The binder, an antibody Fv, covered an acidic strand, the neighboring sheet surface and nearby loops of a DUF2283 domain-containing protein from Cyanophyceae. All structures and changes in binding described here were predictions, not measurements.

Target, possibly one domain of the full protein: MDNLKIYHDQQAKTLTIWFDDPQKEFLVDEVEENLSLIKDQQGNIIGIERLNYLGTKLDASKVEFVDF

Starting design: VH: QVQLVQSGAEVKKPGSSVKVSCKASGGTSYRLIIGWVRQAPGQGLEWVGSVILYDGDTNYARKFQGRVTITADKSSNIAYMELTSLRFEDTAVYYCARLTRRSNWPPGRGPVYGIIVWGQGTTVTVSS VL: QSALTQPPSASGSPGQSVTISCTGTYNDVGDLDYVSWYQQHAGKVPKLMIFEASKRPSGVPDRFSGSKSGNTASLTVSGLQAEDEADYYCSSSVNGAISLVFGGGTKLTVL

Predicted structure:
Amino acid sequence: MDNLKIYHDQQAKTLTIWFDDPQKEFLVDEVEENLSLIKDQQGNIIGIERLNYLGTKLDASKVEFVDF
Amino acid sequence: QVQLVQSGAEVKKPGSSVKVSCKASGGTSYRLIIGWVRQAPGQGLEWVGSVILYDGDTNYARKFQGRVTITADKSSNIAYMELTSLRFEDTAVYYCARLTRRSNWPPGRGPVYGIIVWGQGTTVTVSS
Amino acid sequence: QSALTQPPSASGSPGQSVTISCTGTYNDVGDLDYVSWYQQHAGKVPKLMIFEASKRPSGVPDRFSGSKSGNTASLTVSGLQAEDEADYYCSSSVNGAISLVFGGGTKLTVL
């Protein structure tokens, strides 16, 4: 499994988190206002997409890693 | 996966109207998008228009502007396509279809849509 | 009005390969990287064969492949079989709208 991928498009105000290969994208299923599930052909969730994300530019200092 | 079930066949006279329904089941998507495609006998697929079930926003193909009305009942997940002033050449199978968009990754592109599920089709026959 | 242009017919013998073209413009029909291909047997509902120009849905045989070059997308059917006889349509998204355009269709005959 590749790294967890987090993509922020500041201009479009979208934040996308990928749990699997983006090339497997088949269906974008909007489940709430500004929140979509990205699914493969088997219905597995391979990512989430947040629209109207107004957070500041991402960098490593703003990400907390917790490992138990 | 969403399934689409359409209303039954219709026989109509020229000048009348037809209203075809399309019920979506198996999902509760916030912004379910239903498109309509028709196919006259021996002819190709032709785009009619679309509706977003949640808010009723529509887009109509230019050819059908003024004669088609596409509506939605979001409480029941049913889309409707009504075509008025029917002519003999409106005889066709009318399909509803679920559209999905591409995610906004990679950035820099406008939204792109495609059909992922087809309804079974509704035959509309216009005859005197 | 712009359209996607397909040849009206194509043919091949069993075991051969056939390629069906779909030509349009970026200005009118969006990016051909997102072209879909549909197979339709007589009296049946269209079936998605290729999406995003070259991706194959689960259950579609790998002898169906898609590609794109410039303003032309192509569907190739290799190892042609009798059951491949059908109509084939390309489709693309219309820029700036929740709207699609279809090619005129290609009748594939297996000789």

Numbering runs sequentially along each chain. At the start, heavy-chain CDR-H1 lay against the target's Asp29 to Glu33, CDR-H3 reached across the sheet, and light-chain CDR-L2 met the target's Gln23, Gln41 and Gln42.

The first trial put serine in place of heavy-chain Arg98, threonine in place of Ser103 and tyrosine in place of Pro107. Arg98 had formed a salt bridge with the target's Asp29, Ser103 had hydrogen-bonded to Glu25 and rested on Ile38, and Pro107 had grazed Asp9. The variant ranked lower than the starting design and could not be placed reliably on the target. Losing the salt bridge was a plausible cause, though no edit was tested alone.

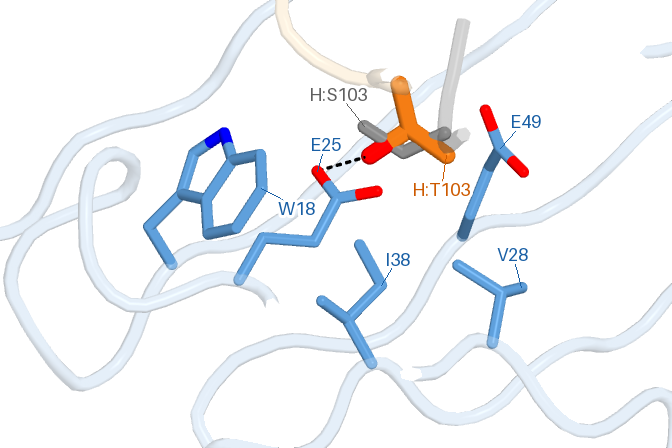
Threonine in place of heavy-chain Ser103 near the target's Glu25 and Ile38, with the old side chain gray, the new one orange and target residues blue. Dashes in these pictures mark polar contacts in a single prediction; the text follows the consensus of the predictions, so the two can differ.

The next trial put aspartate in place of heavy-chain Ser29, glycine in place of Arg98, aspartate in place of Trp105, and histidine in place of light-chain Pro57. Ser29 and Arg98 had both engaged the target's Asp29, Trp105 had lain against Tyr7, Trp18 and Pro22, and Pro57 had brushed Gln41. This design ranked far lower, with no dependable binding mode. Removing a positive charge and adding negative ones probably suited the acidic surface poorly.

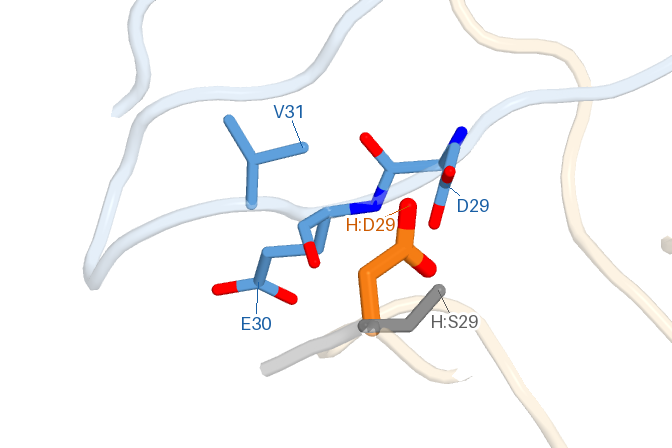
Aspartate in place of heavy-chain Ser29, laid onto the earlier design's pose beside the target's Asp29 and Glu30.

Lysine then went in place of both heavy-chain Arg31 and Arg102, and alanine in place of light-chain Pro57. Arg31 had formed a salt bridge with the target's Glu30, whereas Arg102 had only skimmed Glu25 and Val28, and Pro57 Gln41. The combination ranked higher and became the best design so far. Lys102 lay against Glu25 and formed a salt bridge with it, while Lys31 touched Glu30 without one. Ala57 remained peripheral, light-chain Leu48 gained contact with the target's Phe26, and light-chain Ser58 traded hydrogen bonds for packing on Gln41. The new charge pair may have helped, but the credit belonged to the edits together.

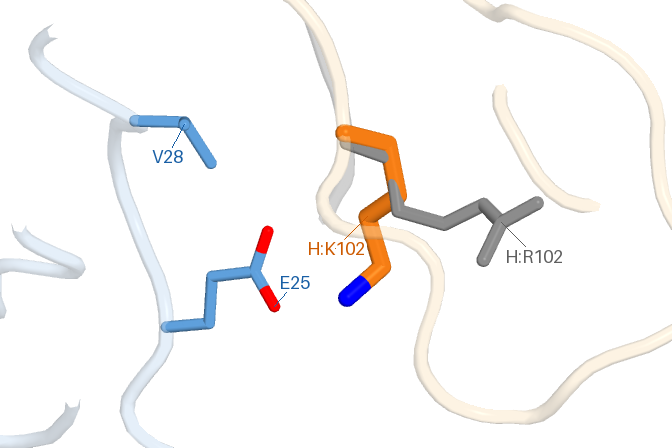
Lysine in place of heavy-chain Arg102, with the target's Glu25 and Val28.

The fourth trial placed lysine at heavy-chain Ser103, which had hydrogen-bonded to the target's Glu25 through both backbone and side chain and touched Ile38. It ranked far below the best design so far. The lysine reached Thr16, Trp18 and Ile38 and formed a salt bridge with Glu49, but the side-chain bond to Glu25 disappeared. Heavy-chain Asn104 and Trp105 also lost their packing on the target's Thr14 and Trp18, respectively. A long side chain apparently crowded the loop, at a cost the added charge pair did not repay.

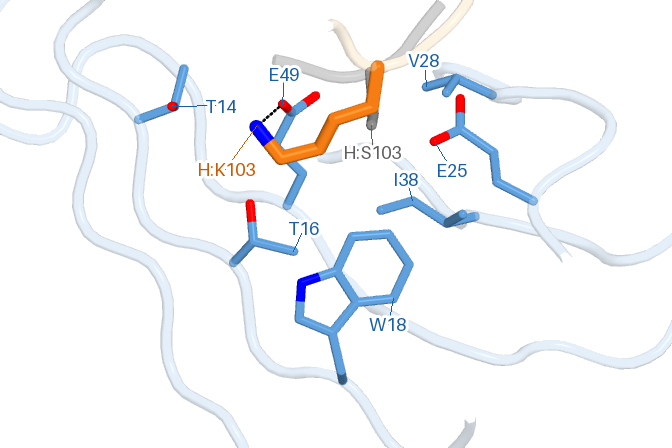
Lysine in place of heavy-chain Ser103 among the target's Thr16, Trp18, Glu25, Ile38 and Glu49.

Methionine was tried in place of heavy-chain Ser29, which had hydrogen-bonded to the target's Asp29 and the backbone of Glu30. The ranking was about the same, and the serine stayed. Methionine made no lasting contact, and heavy-chain Tyr30 lost its backbone bond with Glu30. However, Tyr30 found the backbone of Glu33 and heavy-chain Thr28 settled against Asp29 and Val31, which may have compensated.

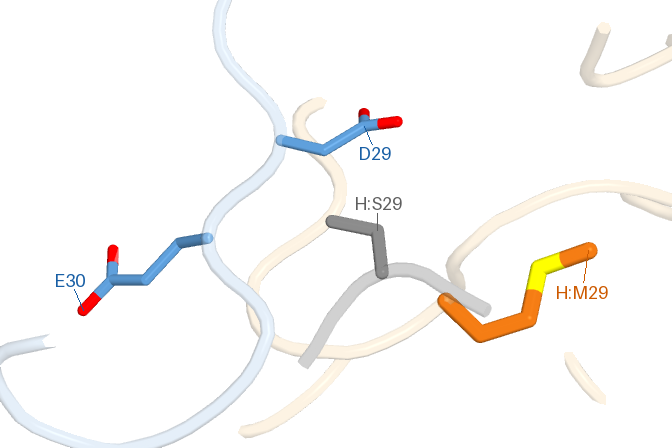
Methionine in place of heavy-chain Ser29 beside the target's Asp29 and Glu30.

The sixth trial combined threonine in place of heavy-chain Ser29, arginine in place of Ser103, and isoleucine in place of light-chain Lys55. The serines had bonded to the target's Asp29 and Glu30 and to Glu25, respectively, and Lys55 to the backbone of Gln23. The result ranked far lower. Thr29 merely rested on Asp29, and Ile55 hardly reached the target. Arg103 lay on Trp18 and formed a salt bridge with Glu25, while heavy-chain Lys102 lost its own. Arginine thus seemed to displace an existing charge pair, again suggesting that position 103 suited a small residue, although the other edits could have contributed.

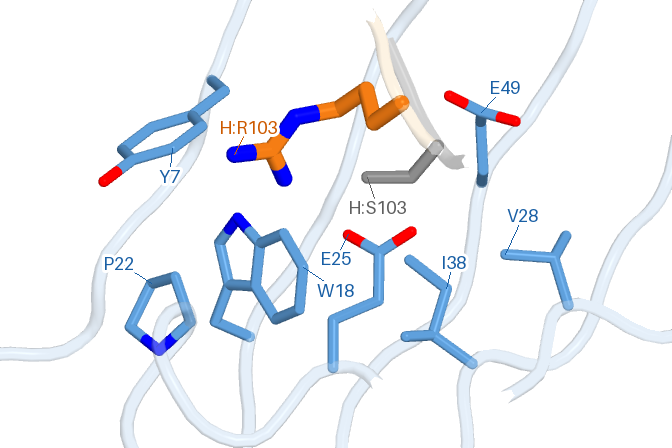
Arginine in place of heavy-chain Ser103, with the target's Trp18, Glu25 and Ile38.

Next came valine in place of both heavy-chain Lys102 and Trp105, with tyrosine in place of light-chain Ala57. Lys102 had paired with the target's Glu25, Trp105 had covered Tyr7, Trp18 and Pro22, and Ala57 had sat at the edge of Gln41. This variant ranked far lower, and its position on the target was uncertain. Valine could supply neither the charge nor the broad aromatic surface, and either loss may have mattered.

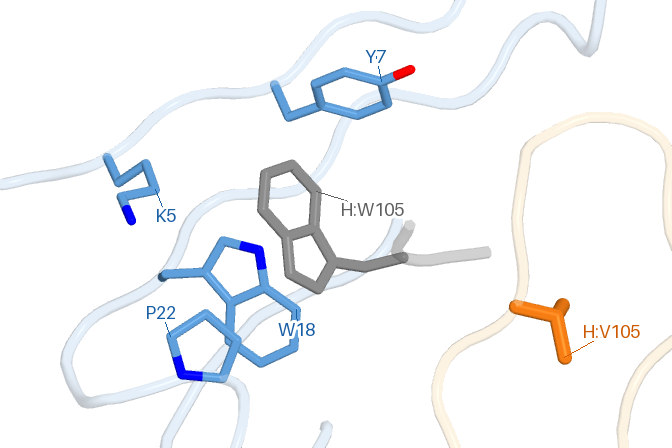
Valine in place of heavy-chain Trp105, laid onto the earlier design's pose near the target's Tyr7, Trp18 and Pro22.

The eighth trial put arginine in place of heavy-chain Gly114, which had made no consistent contact. It ranked higher and was carried forward. Arg114 lay against the target's Phe26 and hydrogen-bonded to its backbone. Heavy-chain Lys31 also gained a salt bridge with the target's Glu30, while heavy-chain Tyr30 slipped off Glu33. The likely benefit was a side chain long enough to reach Phe26, with a charge suited to the acidic surroundings.

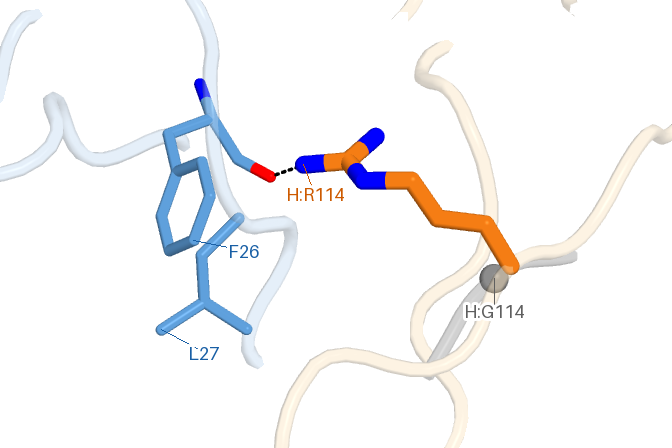
Arginine in place of heavy-chain Gly114, with the target's Phe26 and Leu27.

Serine followed in place of light-chain Asn95, a CDR-L3 residue that had stayed clear of the target. The design ranked about level, and the edit was not kept. Serine made no contact either, which probably explained the indifference. Heavy-chain Tyr30 regained the target's Glu33, and heavy-chain Lys31 lost its salt bridge.

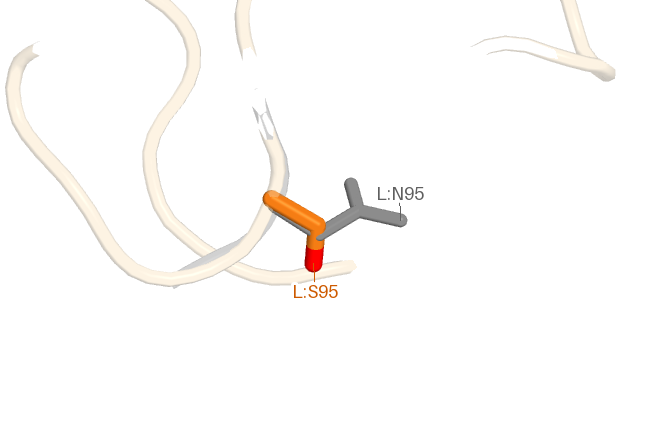
Serine in place of light-chain Asn95, with no target residue close enough to be drawn.

The tenth trial put tyrosine in place of heavy-chain Trp105, isoleucine in place of Arg114, valine in place of Ile116, and asparagine in place of light-chain Asp33. Trp105 had covered the target's Tyr7, Trp18 and Pro22, Arg114 had held Phe26, Ile116 had touched Phe26 and Leu27, and Asp33 had lain outside the interface. Together they ranked lower. Tyr105 and Val116 kept their predecessors' partners and Asn33 remained out of reach, but Ile114 scarcely met Phe26. That was the most visible loss, though not a proven cause.

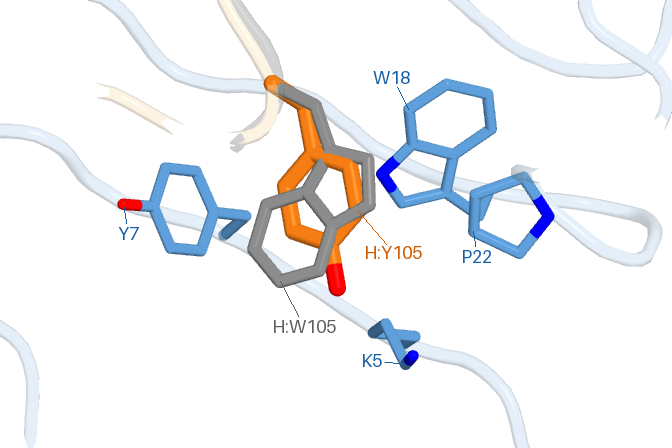
Tyrosine in place of heavy-chain Trp105 beside the target's Tyr7, Trp18 and Pro22.

Another trial, all in the heavy chain, put lysine in place of Tyr54, histidine in place of Asn104, tyrosine in place of Trp105 and proline in place of Val112. Asn104 had hydrogen-bonded to the target's Asp9, Thr14 and Glu49, and Trp105 had covered Tyr7, Trp18 and Pro22. The other two had no stable contacts. This set ranked higher and became the best design so far. His104 lay on Tyr7, Asp9 and Thr16, while Tyr105 now only grazed Gln11 and Ala12, and Lys54 and Pro112 stayed off the target. The loop tip had apparently rearranged, with histidine taking over Tyr7 and proline perhaps steadying the new shape. Some contacts were lost elsewhere, including the salt bridge of heavy-chain Lys31, so contacts alone did not fully explain the gain.

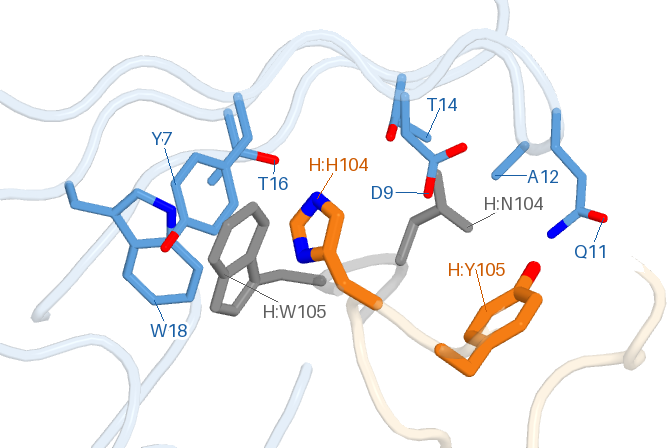
Histidine in place of heavy-chain Asn104 and tyrosine in place of Trp105, with the target's Tyr7, Asp9, Gln11 and Thr16.

Asparagine in place of light-chain Asp33, which had not engaged the target, was then tested alone. The ranking was essentially unchanged, and the aspartate stayed. Asparagine also made no contact, although heavy-chain Lys31 lost a backbone bond with the target's Glu30. This charge was presumably too distant to matter.

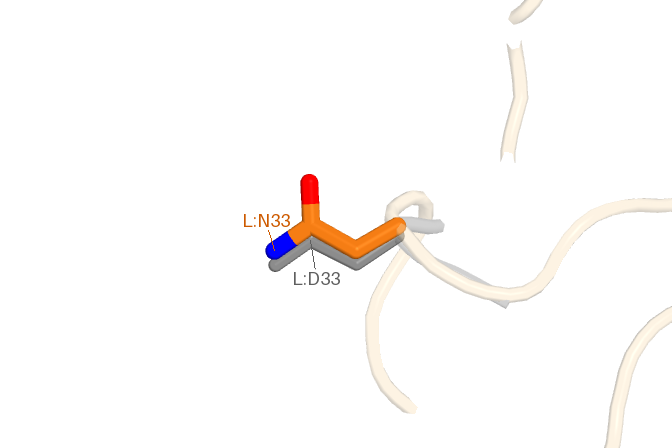
Asparagine in place of light-chain Asp33, with no target residue near enough to appear.

The thirteenth trial put tryptophan in place of heavy-chain Thr100, leucine in place of Arg101, and proline in place of both Arg114 and Ile116. Thr100 had bonded to the backbone of the target's Val28, Arg101 had paired with Glu49, and the other two had gripped Phe26. The variant ranked far lower and yielded no trustworthy complex. It had shed polar anchors, and the prolines may have distorted CDR-H3.

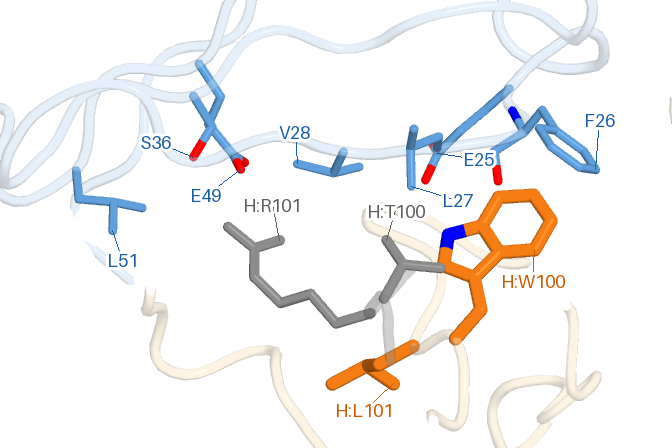
Tryptophan in place of heavy-chain Thr100 and leucine in place of Arg101, with the target's Leu27, Val28 and Glu49.

Leucine was then put in place of both heavy-chain Arg101 and Ile116, with asparagine in place of His104 and proline in place of Arg109. Arg101 had paired with the target's Glu49, Ile116 had touched Phe26 and Leu27, His104 had lain on Tyr7, Asp9 and Thr16, and Arg109 had brushed Gln11. This design also ranked far lower, without a credible placement. Losing the Glu49 salt bridge was a shared suspect, but both trials had changed Ile116 too.

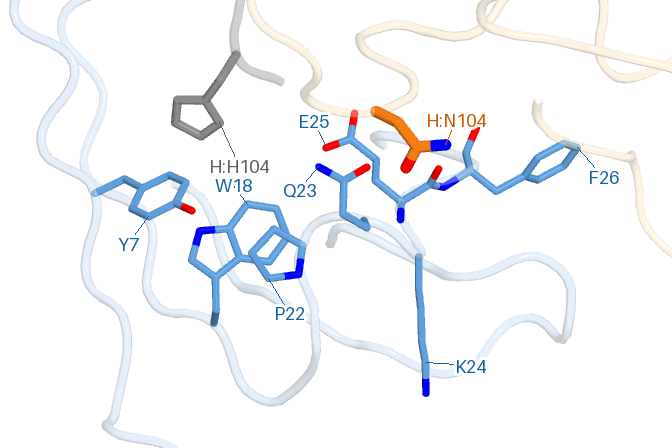
Asparagine in place of heavy-chain His104, laid onto the earlier design's pose with the target's Tyr7, Trp18 and Glu25.

The fifteenth trial put serine in place of heavy-chain Thr28, arginine in place of Lys31 and threonine in place of Arg114. Thr28 had skimmed the target's Val31, Lys31 had lain against Glu30 with a backbone bond, and Arg114 had held Phe26. It ranked about the same and was not adopted. Ser28 stayed marginal, Arg31 formed a salt bridge with Glu30, and Thr114 lost touch with the target. The gain and loss may have cancelled, or Arg114 may have mattered less in the rearranged loop.

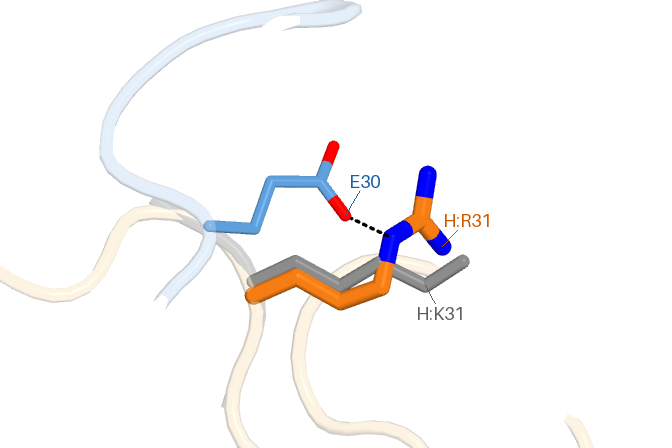
Arginine in place of heavy-chain Lys31 beside the target's Glu30.

The best design overall came from the eleventh trial. It carried heavy-chain Lys31, Lys54, Lys102, His104, Tyr105, Pro112 and Arg114, plus light-chain Ala57. It ranked far higher than the start, and its interface was predicted with confidence.

Final design: VH: QVQLVQSGAEVKKPGSSVKVSCKASGGTSYKLIIGWVRQAPGQGLEWVGSVILKDGDTNYARKFQGRVTITADKSSNIAYMELTSLRFEDTAVYYCARLTRKSHYPPGRGPPYRIIVWGQGTTVTVSS VL: QSALTQPPSASGSPGQSVTISCTGTYNDVGDLDYVSWYQQHAGKVPKLMIFEASKRASGVPDRFSGSKSGNTASLTVSGLQAEDEADYYCSSSVNGAISLVFGGGTKLTVL

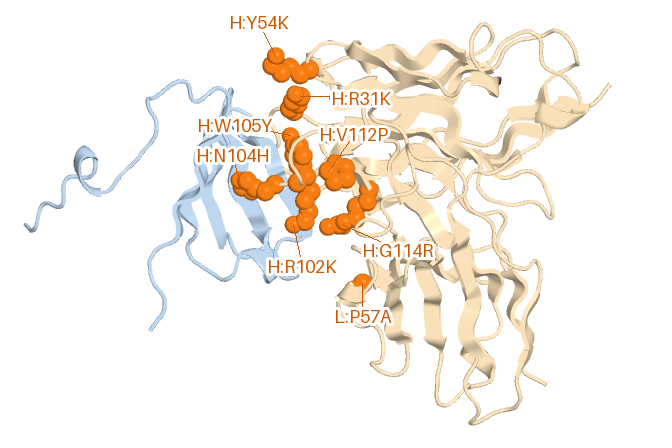
The whole final complex, with the target pale blue, the binder pale orange and side chains that differ from the start as orange spheres.

The predictions favored a positively charged CDR-H3, with heavy-chain Arg98, Arg101 and Lys102 facing the target's Asp29, Glu49 and Glu25, respectively. They favored a small serine at heavy-chain 103 and an aromatic ring against the target's Tyr7, supplied finally by His104. The target's Phe26 was covered by heavy-chain Ile116 and light-chain Leu48 and Phe51, with heavy-chain Arg114 helpful but not always required. Heavy-chain Thr100, Tyr30 and a basic residue at 31 followed the target's acidic strand, while CDR-L2 hydrogen-bonded to Gln23 and Gln41. Heavy-chain 29 tolerated methionine, and the edits at light-chain 33 and 95 made little difference. The predictions disfavored long side chains at heavy-chain 103 and combinations that stripped the charge from 98, 101 or 102.